Biochemist: The target is a stress responsive A/B barrel domain protein from Pseudomonadota: MIEHCVFIRFQDDVVPEKCLQLVQAFEDLQGQMDGLVSISAGHNTPFEAKSHGFEYGFIARFTSNKALLAYQADPRHQVLGAALVAHAQGGLDGIFVFDLAHS

The starting antibody Fv, numbered sequentially along each chain, is: VH: EVQLQQSGPELVKPGASVKMSCKASGYTFTDYNMHWVKQKPGQGLEWIGYIDPKNGDTKYNEKFKGKATLTSDKSSSTAYMELSSLASEDSAVYYCARDLENSAFAYWGQGTLVTVSA VL: NIMMTQSPSSLAVSAGEKVTMSCKSSQSSGLKRAISLVLAWYQQKPGQSPKLLIYWLDDRASGVPDRFTGSGSGTDFTLTISSVQAEDLAVYYCHQYYYDNTFGGGTKLEIK

Folding the sequences together gives this model.
Amino acid sequence: MIEHCVFIRFQDDVVPEKCLQLVQAFEDLQGQMDGLVSISAGHNTPFEAKSHGFEYGFIARFTSNKALLAYQADPRHQVLGAALVAHAQGGLDGIFVFDLAHS
Amino acid sequence: EVQLQQSGPELVKPGASVKMSCKASGYTFTDYNMHWVKQKPGQGLEWIGYIDPKNGDTKYNEKFKGKATLTSDKSSSTAYMELSSLASEDSAVYYCARDLENSAFAYWGQGTLVTVSA
Amino acid sequence: NIMMTQSPSSLAVSAGEKVTMSCKSSQSSGLKRAISLVLAWYQQKPGQSPKLLIYWLDDRASGVPDRFTGSGSGTDFTLTISSVQAEDLAVYYCHQYYYDNTFGGGTKLEIK
């Protein structure tokens, strides 16, 4: 199992409603790809003030590395990923990715 | 400056084929998909398909499978579209267009007019 | 396939007036968030290639005047021109680009 965690530091002029819209769009990929178990999108609940500006994101769960690679190559993912890059502070620099592998 | 320069107008007979070109400049040709769009006179826009110049992969609108063939040449930074078995309904302006990395089409060629004449 | 329907097919207004035009998508139940985001508008003046105005629903392309505003939610989208100028004479097309590419039929804007 792989938890694909993607968190975004959006540009200051992107309003909160659009920030949420941009990450929630990824939930449309649920049920569309083999080995994609779930996608949950939302915003940080800032109890510890340790987000470093990454206030929005999603977690996508995959059964295997192969499933994650297929997801990354899918044109639907590529379009939604382009939307994130276009609105992230500093482009790719505003996108934090952490892939947690577990049994 | 990004520019897409298309080949000149074509007057062709029914049943023939035509191959038109779209020469790209001002960017790295292999980094972006090249799309093709049909517009009949006085009518709307209709997406034909794209080619990924990096690897030659194509995707077609189902309506244009068997009608249009997309190719490219990395060395000349040129995309091509061939239309086969031309009929009167193929008379249109054909645009090449480059996306903004899997997004909307920000750059368009000037169009190639194809006229199919009996 | 996602179909895009524009209305009205044409309209005529006086310079300085506010104009709205509509675009609606057909949708399958699995696409409602992505389709409402992955939307563009183009302006095509007589004898010219299309020009990108709006993408990602409501982002203006470089050099596009502030009078052009994109908006929408669900499957319903609007292009608004807050004070129409004479140079805005064109056909306007909406475009969804989520996986494939579908254009609306266009709205022709004329200036009285």
């Amino acid at each position: 199992m792989i938890e694909h965690c993607v968190f975004i530091r959006f540009q200051d002029d992107v309003v909160p409603e659009k920030c949420l819209q941009l990450v929630q769009a990824f939930e449309d990929l649920q049920g569309q790809m083999d080995g994609l178990v779930s996608i949950s999108a939302g915003h940080n609940t800032p109890f510890e003030a340790k987000s470093h500006g990454f206030e929005y994101g999603f977690i996508a769960r995959f059964t295997s590395n192969k499933a994650l690679l297929a997801y990354q190559a899918d044109p639907r993912h590529q379009v939604l990923g382009a939307a994130l890059v276009a609105h992230a502070q500093g482009g790719l620099d505003g996108i934090f990715v952490f892939d947690l592998a577990h049994s | 400056e990004v520019q897409l320069q298309q080949s000149g107008p074509e007057l062709v007979k029914p049943g023939a084929s035509v191959k038109m070109s779209c020469k790209a400049s001002g960017y790295t040709f292999t980094d972006y998909n090249m799309h093709w769009v049909k517009q009949k006179p006085g009518q709307g826009l209709e997406w034909i398909g794209y080619i990924d110049p990096k690897n030659g992969d194509t995707k077609y609108n189902e309506k244009f499978k068997g009608k249009a063939t997309l190719t490219s040449d990395k060395s000349s930074s040129t995309a091509y579209m061939e239309l086969s078995s031309l009929a009167s309904e193929d008379s249109a302006v054909y645009y090449c267009a480059r996306d903004l990395e899997n997004s909307a089409f920000a750059y368009w060629g000037q169009g190639t007019l194809v006229t199919v004449s009996a | 396939n996602i179909m895009m329907t524009q209305s009205p097919s044409s309209l005529a207004v006086s310079a300085g007036e506010k104009v709205t035009m509509s675009c609606k998508s057909s949708q399958s139940s699995g696409l409602k968030r992505a389709i409402s985001l992955v939307l563009a508008w183009y302006q095509q003046k007589p004898g010219q290639s299309p020009k990108l105005l709006i993408y990602w629903l409501d982002d203006r392309a470089s050099g596009v005047p502030d009078r052009f505003t994109g908006s929408g939610s669900g499957t319903d989208f609007t292009l608004t021109i807050s004070s129409v100028q004479a140079e805005d004479l064109a056909v306007y097309y909406c475009h969804q680009y989520y996986y494939d590419n579908t254009f609306g039929g266009g709205t022709k804007l004329e200036i009285k």

Structural biologist: All structures and outcomes here come from computation, not from experiment.

Biochemist: The first trial changes light lysine 32 to tyrosine, tryptophan 56 to glutamate and tyrosine 98 to glutamine. What happens?

Structural biologist: Light Lys32 grazes target Asp28, and light Tyr98 lies against target Arg76 and Leu80. Light Trp56 covers target Val79, Ala82, Ala83 and His87, its backbone hydrogen-bonding to Lys18. The design ranks far lower, with no reliable pose. Losing two aromatic rings probably strips away nonpolar packing.

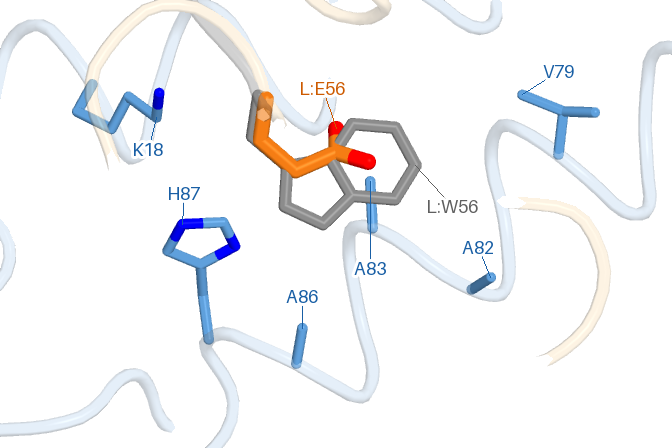
Light tryptophan 56 (gray) to glutamate (orange), with target Lys18, Val79, Ala82 and His87 (blue). Throughout, dashed lines are the polar contacts of just the one model drawn; the description keeps to bonds found in a majority of the models.

Biochemist: What about heavy serine 103 to valine and alanine 106 to glutamine, with light aspartate 59 to tyrosine?

Structural biologist: Only light Asp59 has steady contacts, salt-bridging target Lys18 and hydrogen-bonding to His87. Predicted affinity decreases sharply. No dependable pose emerges, so blaming the lost charge is tentative.

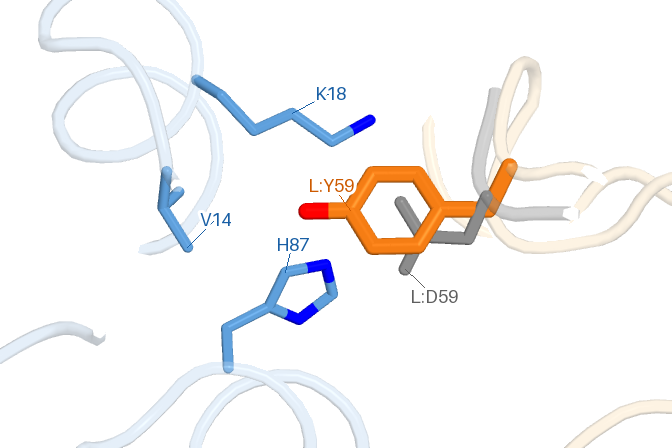
Light aspartate 59 to tyrosine, with target Lys18 and His87.

Biochemist: And light valine 38 to alanine with tyrosine 98 to phenylalanine?

Structural biologist: The valine rests on target Val79, the tyrosine on Arg76 and Leu80. The modelled interface improves, making this the parent sequence. Light Ala38 hardly reaches target Val79, but light Phe98 picks it up, and light Leu31, Lys32 and Arg33 gain contacts with target Asp28. Trimming both side chains may let the loops settle closer.

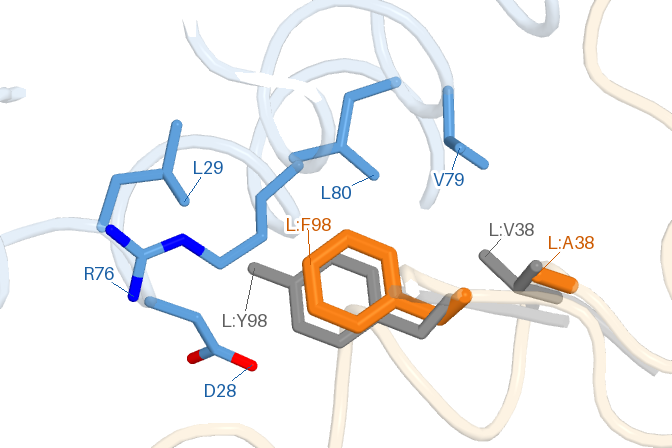
Light valine 38 to alanine and tyrosine 98 to phenylalanine, with target Arg76, Val79 and Leu80.

Biochemist: Next, heavy asparagine 102 to glutamine, with light arginine 33 to asparagine and leucine 37 to arginine?

Structural biologist: Heavy Asn102 skims target Gln78, Val79 and Ala82. Light Arg33 salt-bridges target Glu27 and Asp28, while light Leu37 meets target Leu22. This is predicted to bind far worse, without a credible pose. Lost charge pairing and a charge beside a nonpolar residue are both plausible causes.

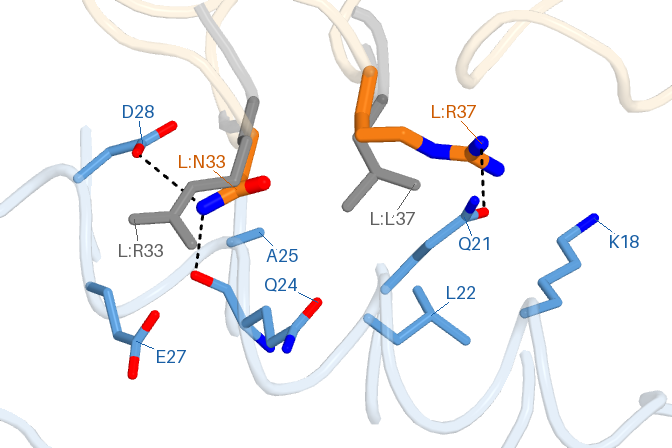
Light arginine 33 to asparagine and leucine 37 to arginine, with target Leu22, Glu27 and Asp28.

Biochemist: How do light leucine 37 to glutamate, aspartate 59 to asparagine and phenylalanine 98 to tyrosine fare?

Structural biologist: On the target, the leucine touches Leu22, the aspartate Lys18 and His87, and the phenylalanine Arg76, Val79 and Leu80. The modelled interface deteriorates badly. Light Asn59 loses the salt bridge to target Lys18, and light Glu37 forms one, apparently without compensating.

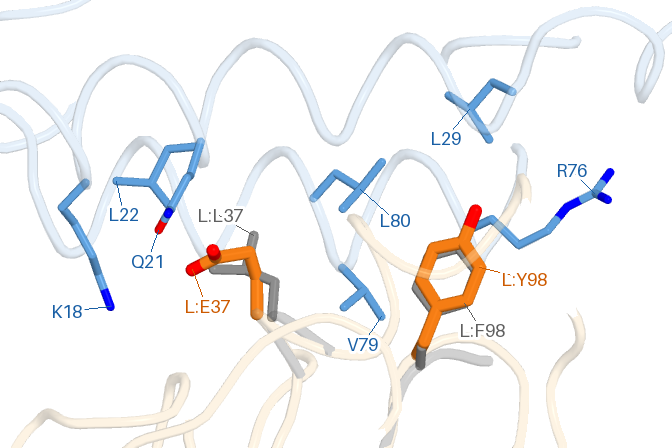
Light leucine 37 to glutamate and phenylalanine 98 to tyrosine, with target Lys18, Leu22 and Leu80.

Biochemist: What of light glycine 30 to arginine and alanine 34 to histidine?

Structural biologist: The glycine brushes target Asp28; the alanine nestles against Asp28 and Leu80, its backbone bonding to Asp28. The pair ranks much lower. Light His34 hydrogen-bonds to the backbone of target Ala25, but light positions 32 and 34 lose their bonds to target Asp28, suggesting that bulk displaces the loop.

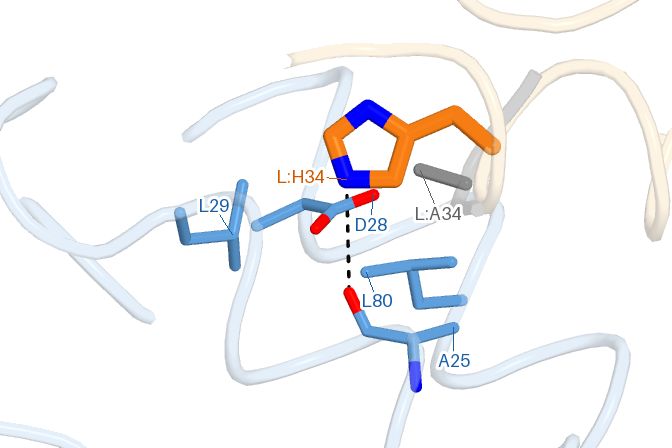
Light alanine 34 to histidine, with target Ala25, Asp28 and Leu80.

Biochemist: Then light arginine 33 to lysine, serine 36 to tyrosine and aspartate 59 to glycine?

Structural biologist: The arginine pairs with target Glu27 and Asp28, the serine just reaches Gln21, and the aspartate holds Lys18 and His87. Predicted affinity decreases greatly. Light Tyr36 leans on target Gln21, but neither light Lys33 nor Gly59 forms salt bridges. Positive charge alone seems insufficient at position 33.

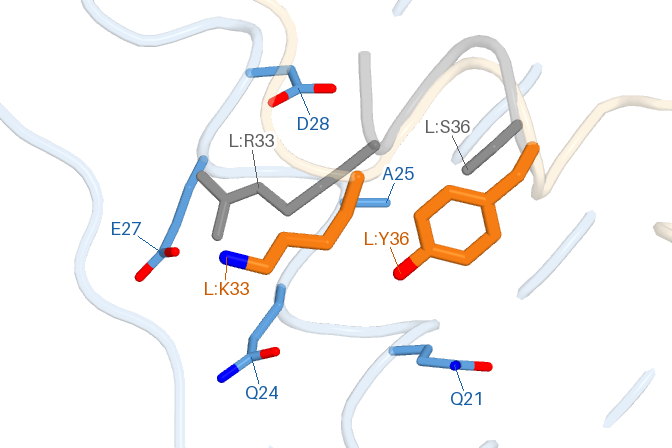
Light arginine 33 to lysine and serine 36 to tyrosine, with target Gln21, Glu27 and Asp28.

Biochemist: What follows from heavy glutamate 101 to glycine, with light aspartate 59 to tyrosine and phenylalanine 98 to tryptophan?

Structural biologist: The glutamate grazes target Ala82, the aspartate engages Lys18 and His87, and the phenylalanine covers Arg76, Val79 and Leu80. The design ranks lower. Light Trp98 additionally reaches target Leu29, but salt bridges from light positions 59 and 33 to target Lys18 and Asp28 disappear, probably outweighing that gain.

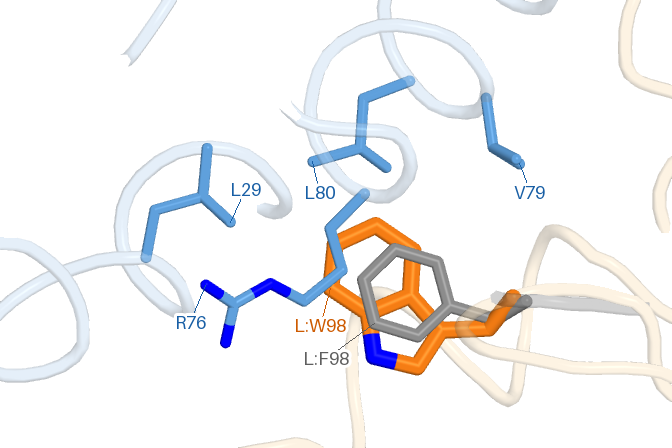
Light phenylalanine 98 to tryptophan, with target Leu29, Arg76, Val79 and Leu80.

Biochemist: And light alanine 34 to glutamate with leucine 57 to asparagine?

Structural biologist: The alanine sits against target Asp28 and Leu80; the leucine skims Gln21. The modelled interface deteriorates severely. Light Glu34 loses the backbone bond and brings its negative charge beside target Asp28, so repulsion is likely.

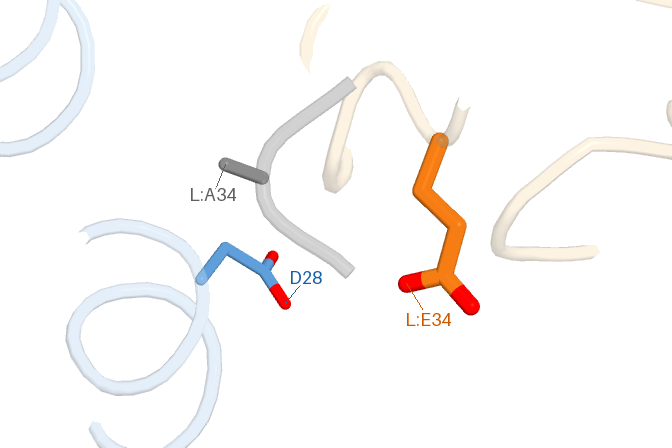
Light alanine 34 to glutamate near target Asp28, with the old binder overlaid on the new pose.

Biochemist: How about light serine 36 to isoleucine and aspartate 59 to alanine?

Structural biologist: The serine brushes target Gln21, while the aspartate bonds to Lys18 and His87. Predicted affinity decreases. Light Ile36 adds no real packing and Ala59 has no steady partner, pointing to the missing carboxylate.

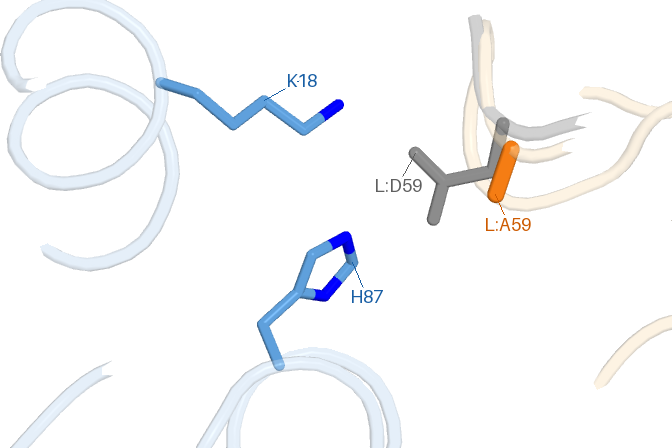
Light aspartate 59 to alanine, with target Lys18 and His87.

Biochemist: What about heavy aspartate 57 to asparagine and asparagine 102 to leucine, with light tyrosine 99 to aspartate?

Structural biologist: Heavy Asp57 has no steady contact, heavy Asn102 skims target Gln78, Val79 and Ala82, and light Tyr99 rests on target Pro75 and Arg76. This is predicted to bind better and becomes the parent sequence. Heavy Leu102 fits against target Gln78 and Ala82, while light Asp99 still meets target Arg76. Nonpolar packing on the helix may help, though no substitution is isolated.

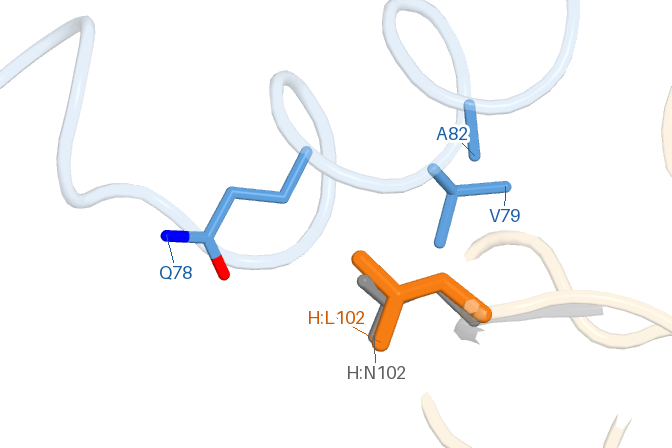
Heavy asparagine 102 to leucine, with target Gln78, Val79 and Ala82.

Biochemist: Next, light lysine 32 to tyrosine, alanine 34 to leucine and leucine 57 to asparagine?

Structural biologist: The lysine and alanine backbones bond to target Asp28, and the leucine grazes Gln21. The result ranks far lower. Both bonds survive, but light Leu34 presses on target Arg76 and Leu80, while light Phe98 loses contact with the latter. Crowding may be responsible.

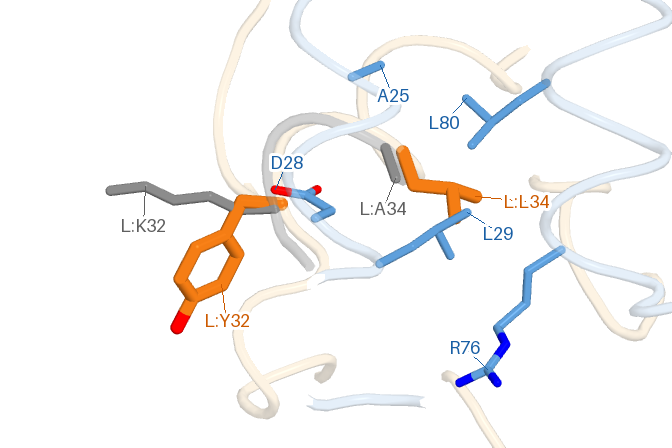
Light lysine 32 to tyrosine and alanine 34 to leucine, with target Asp28, Arg76 and Leu80.

Biochemist: And light aspartate 58 to tryptophan with phenylalanine 98 to tryptophan?

Structural biologist: The aspartate salt-bridges target Lys18; the phenylalanine touches Arg76 and Leu80. Predicted affinity decreases steeply. Light Trp98 adds target Leu29, and light Trp58 lies against target Lys18. That lysine loses both salt bridges and its bond to light Trp56, probably the main cost.

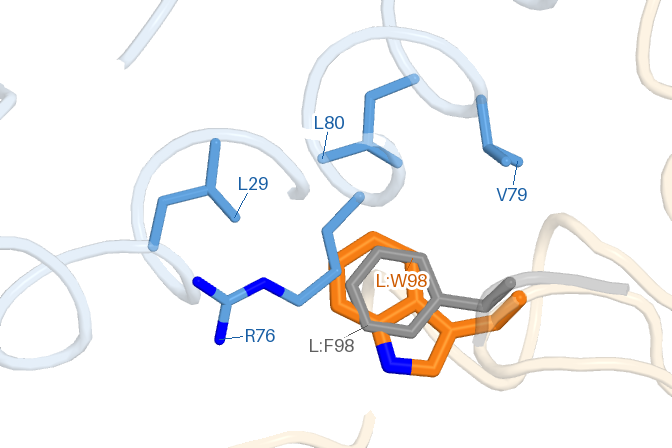
Light phenylalanine 98 to tryptophan, with target Leu29, Arg76 and Leu80.

Biochemist: What do heavy glutamate 101 to phenylalanine and light lysine 32 to glutamate do?

Structural biologist: Heavy Glu101 scarcely meets target Ala82, and the light Lys32 backbone bonds to target Asp28. The design ranks higher and becomes the parent sequence. Light Glu32 keeps that bond, while heavy Phe101 settles onto target Ala82. A ring plausibly suits that methyl group better than a charge, though either substitution could contribute.

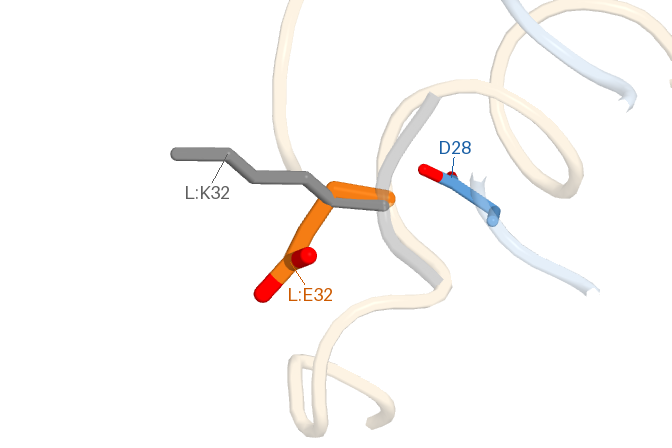
Light lysine 32 to glutamate, with target Asp28.

Biochemist: Then light arginine 33 to tyrosine, alanine 38 to valine and tyrosine 97 to phenylalanine?

Structural biologist: The arginine bridges target Glu27 and Asp28; the others brush Val79. This is predicted to bind much worse. Light Val38 regains packing and Tyr33 lies along the target helix, but both salt bridges vanish, which likely dominates.

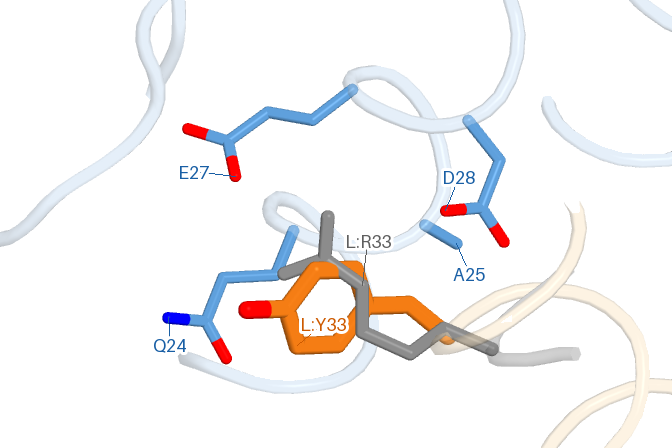
Light arginine 33 to tyrosine, with target Gln24, Ala25, Glu27 and Asp28.

Biochemist: And heavy leucine 102 to glutamate with light tyrosine 97 to phenylalanine?

Structural biologist: The leucine contacts target Gln78 and Ala82; the tyrosine grazes Val79. Predicted affinity is essentially unchanged, so the parent sequence stays. Heavy Glu102 loses target Gln78 while light Phe97 closes onto target Val79, perhaps an even trade.

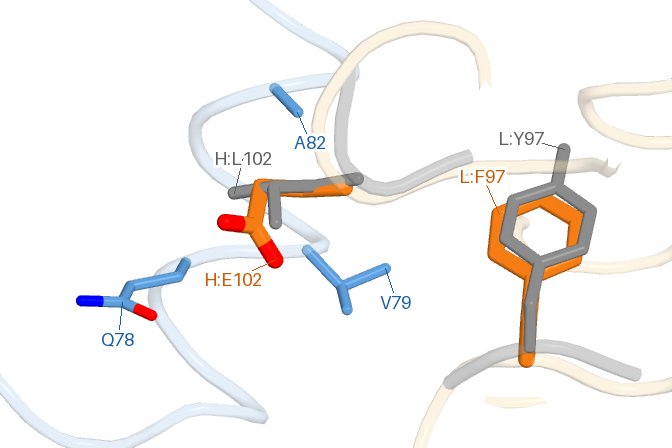
Heavy leucine 102 to glutamate and light tyrosine 97 to phenylalanine, with target Gln78, Val79 and Ala82.

Biochemist: Which design ranks highest overall?

Structural biologist: The one carrying heavy Asn57, Phe101 and Leu102 with light Glu32, Ala38, Phe98 and Asp99. It ranks far above the start, with a confidently modelled interface: VH: EVQLQQSGPELVKPGASVKMSCKASGYTFTDYNMHWVKQKPGQGLEWIGYIDPKNGNTKYNEKFKGKATLTSDKSSSTAYMELSSLASEDSAVYYCARDLFLSAFAYWGQGTLVTVSA VL: NIMMTQSPSSLAVSAGEKVTMSCKSSQSSGLERAISLALAWYQQKPGQSPKLLIYWLDDRASGVPDRFTGSGSGTDFTLTISSVQAEDLAVYYCHQYFDDNTFGGGTKLEIK

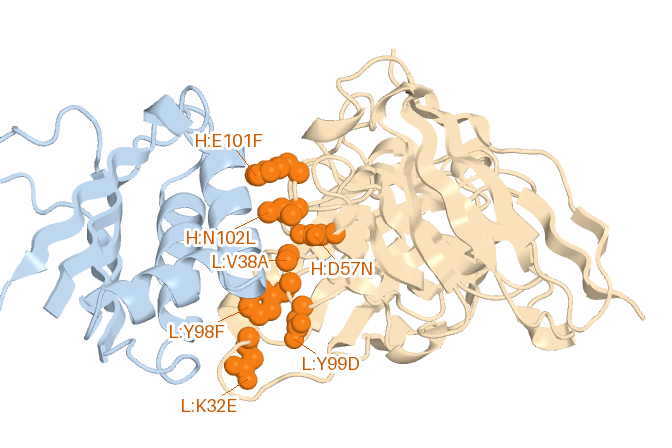
The final complex, with the target pale blue, the binder pale orange and substituted side chains as orange spheres.

Biochemist: So what does this target want from a binder?

Structural biologist: The predictions favor matched charges: light Arg33 for target Glu27 and Asp28, and light Asp58 and Asp59 for target Lys18. They favor a small light Ala34, where the loop backbone bonds to target Asp28, and nonpolar light Leu37 against target Leu22. Along the target helix from Arg76 to His87, they favor light Trp56 and Phe98 with heavy Phe101 and Leu102, although that last position appears tolerant.

Because the substitutions come in groups, these preferences are inferences. They argue against bulk or negative charge at light position 34, polar replacements for the light chain's rings at 56 and 98, and trading salt bridges for extra packing.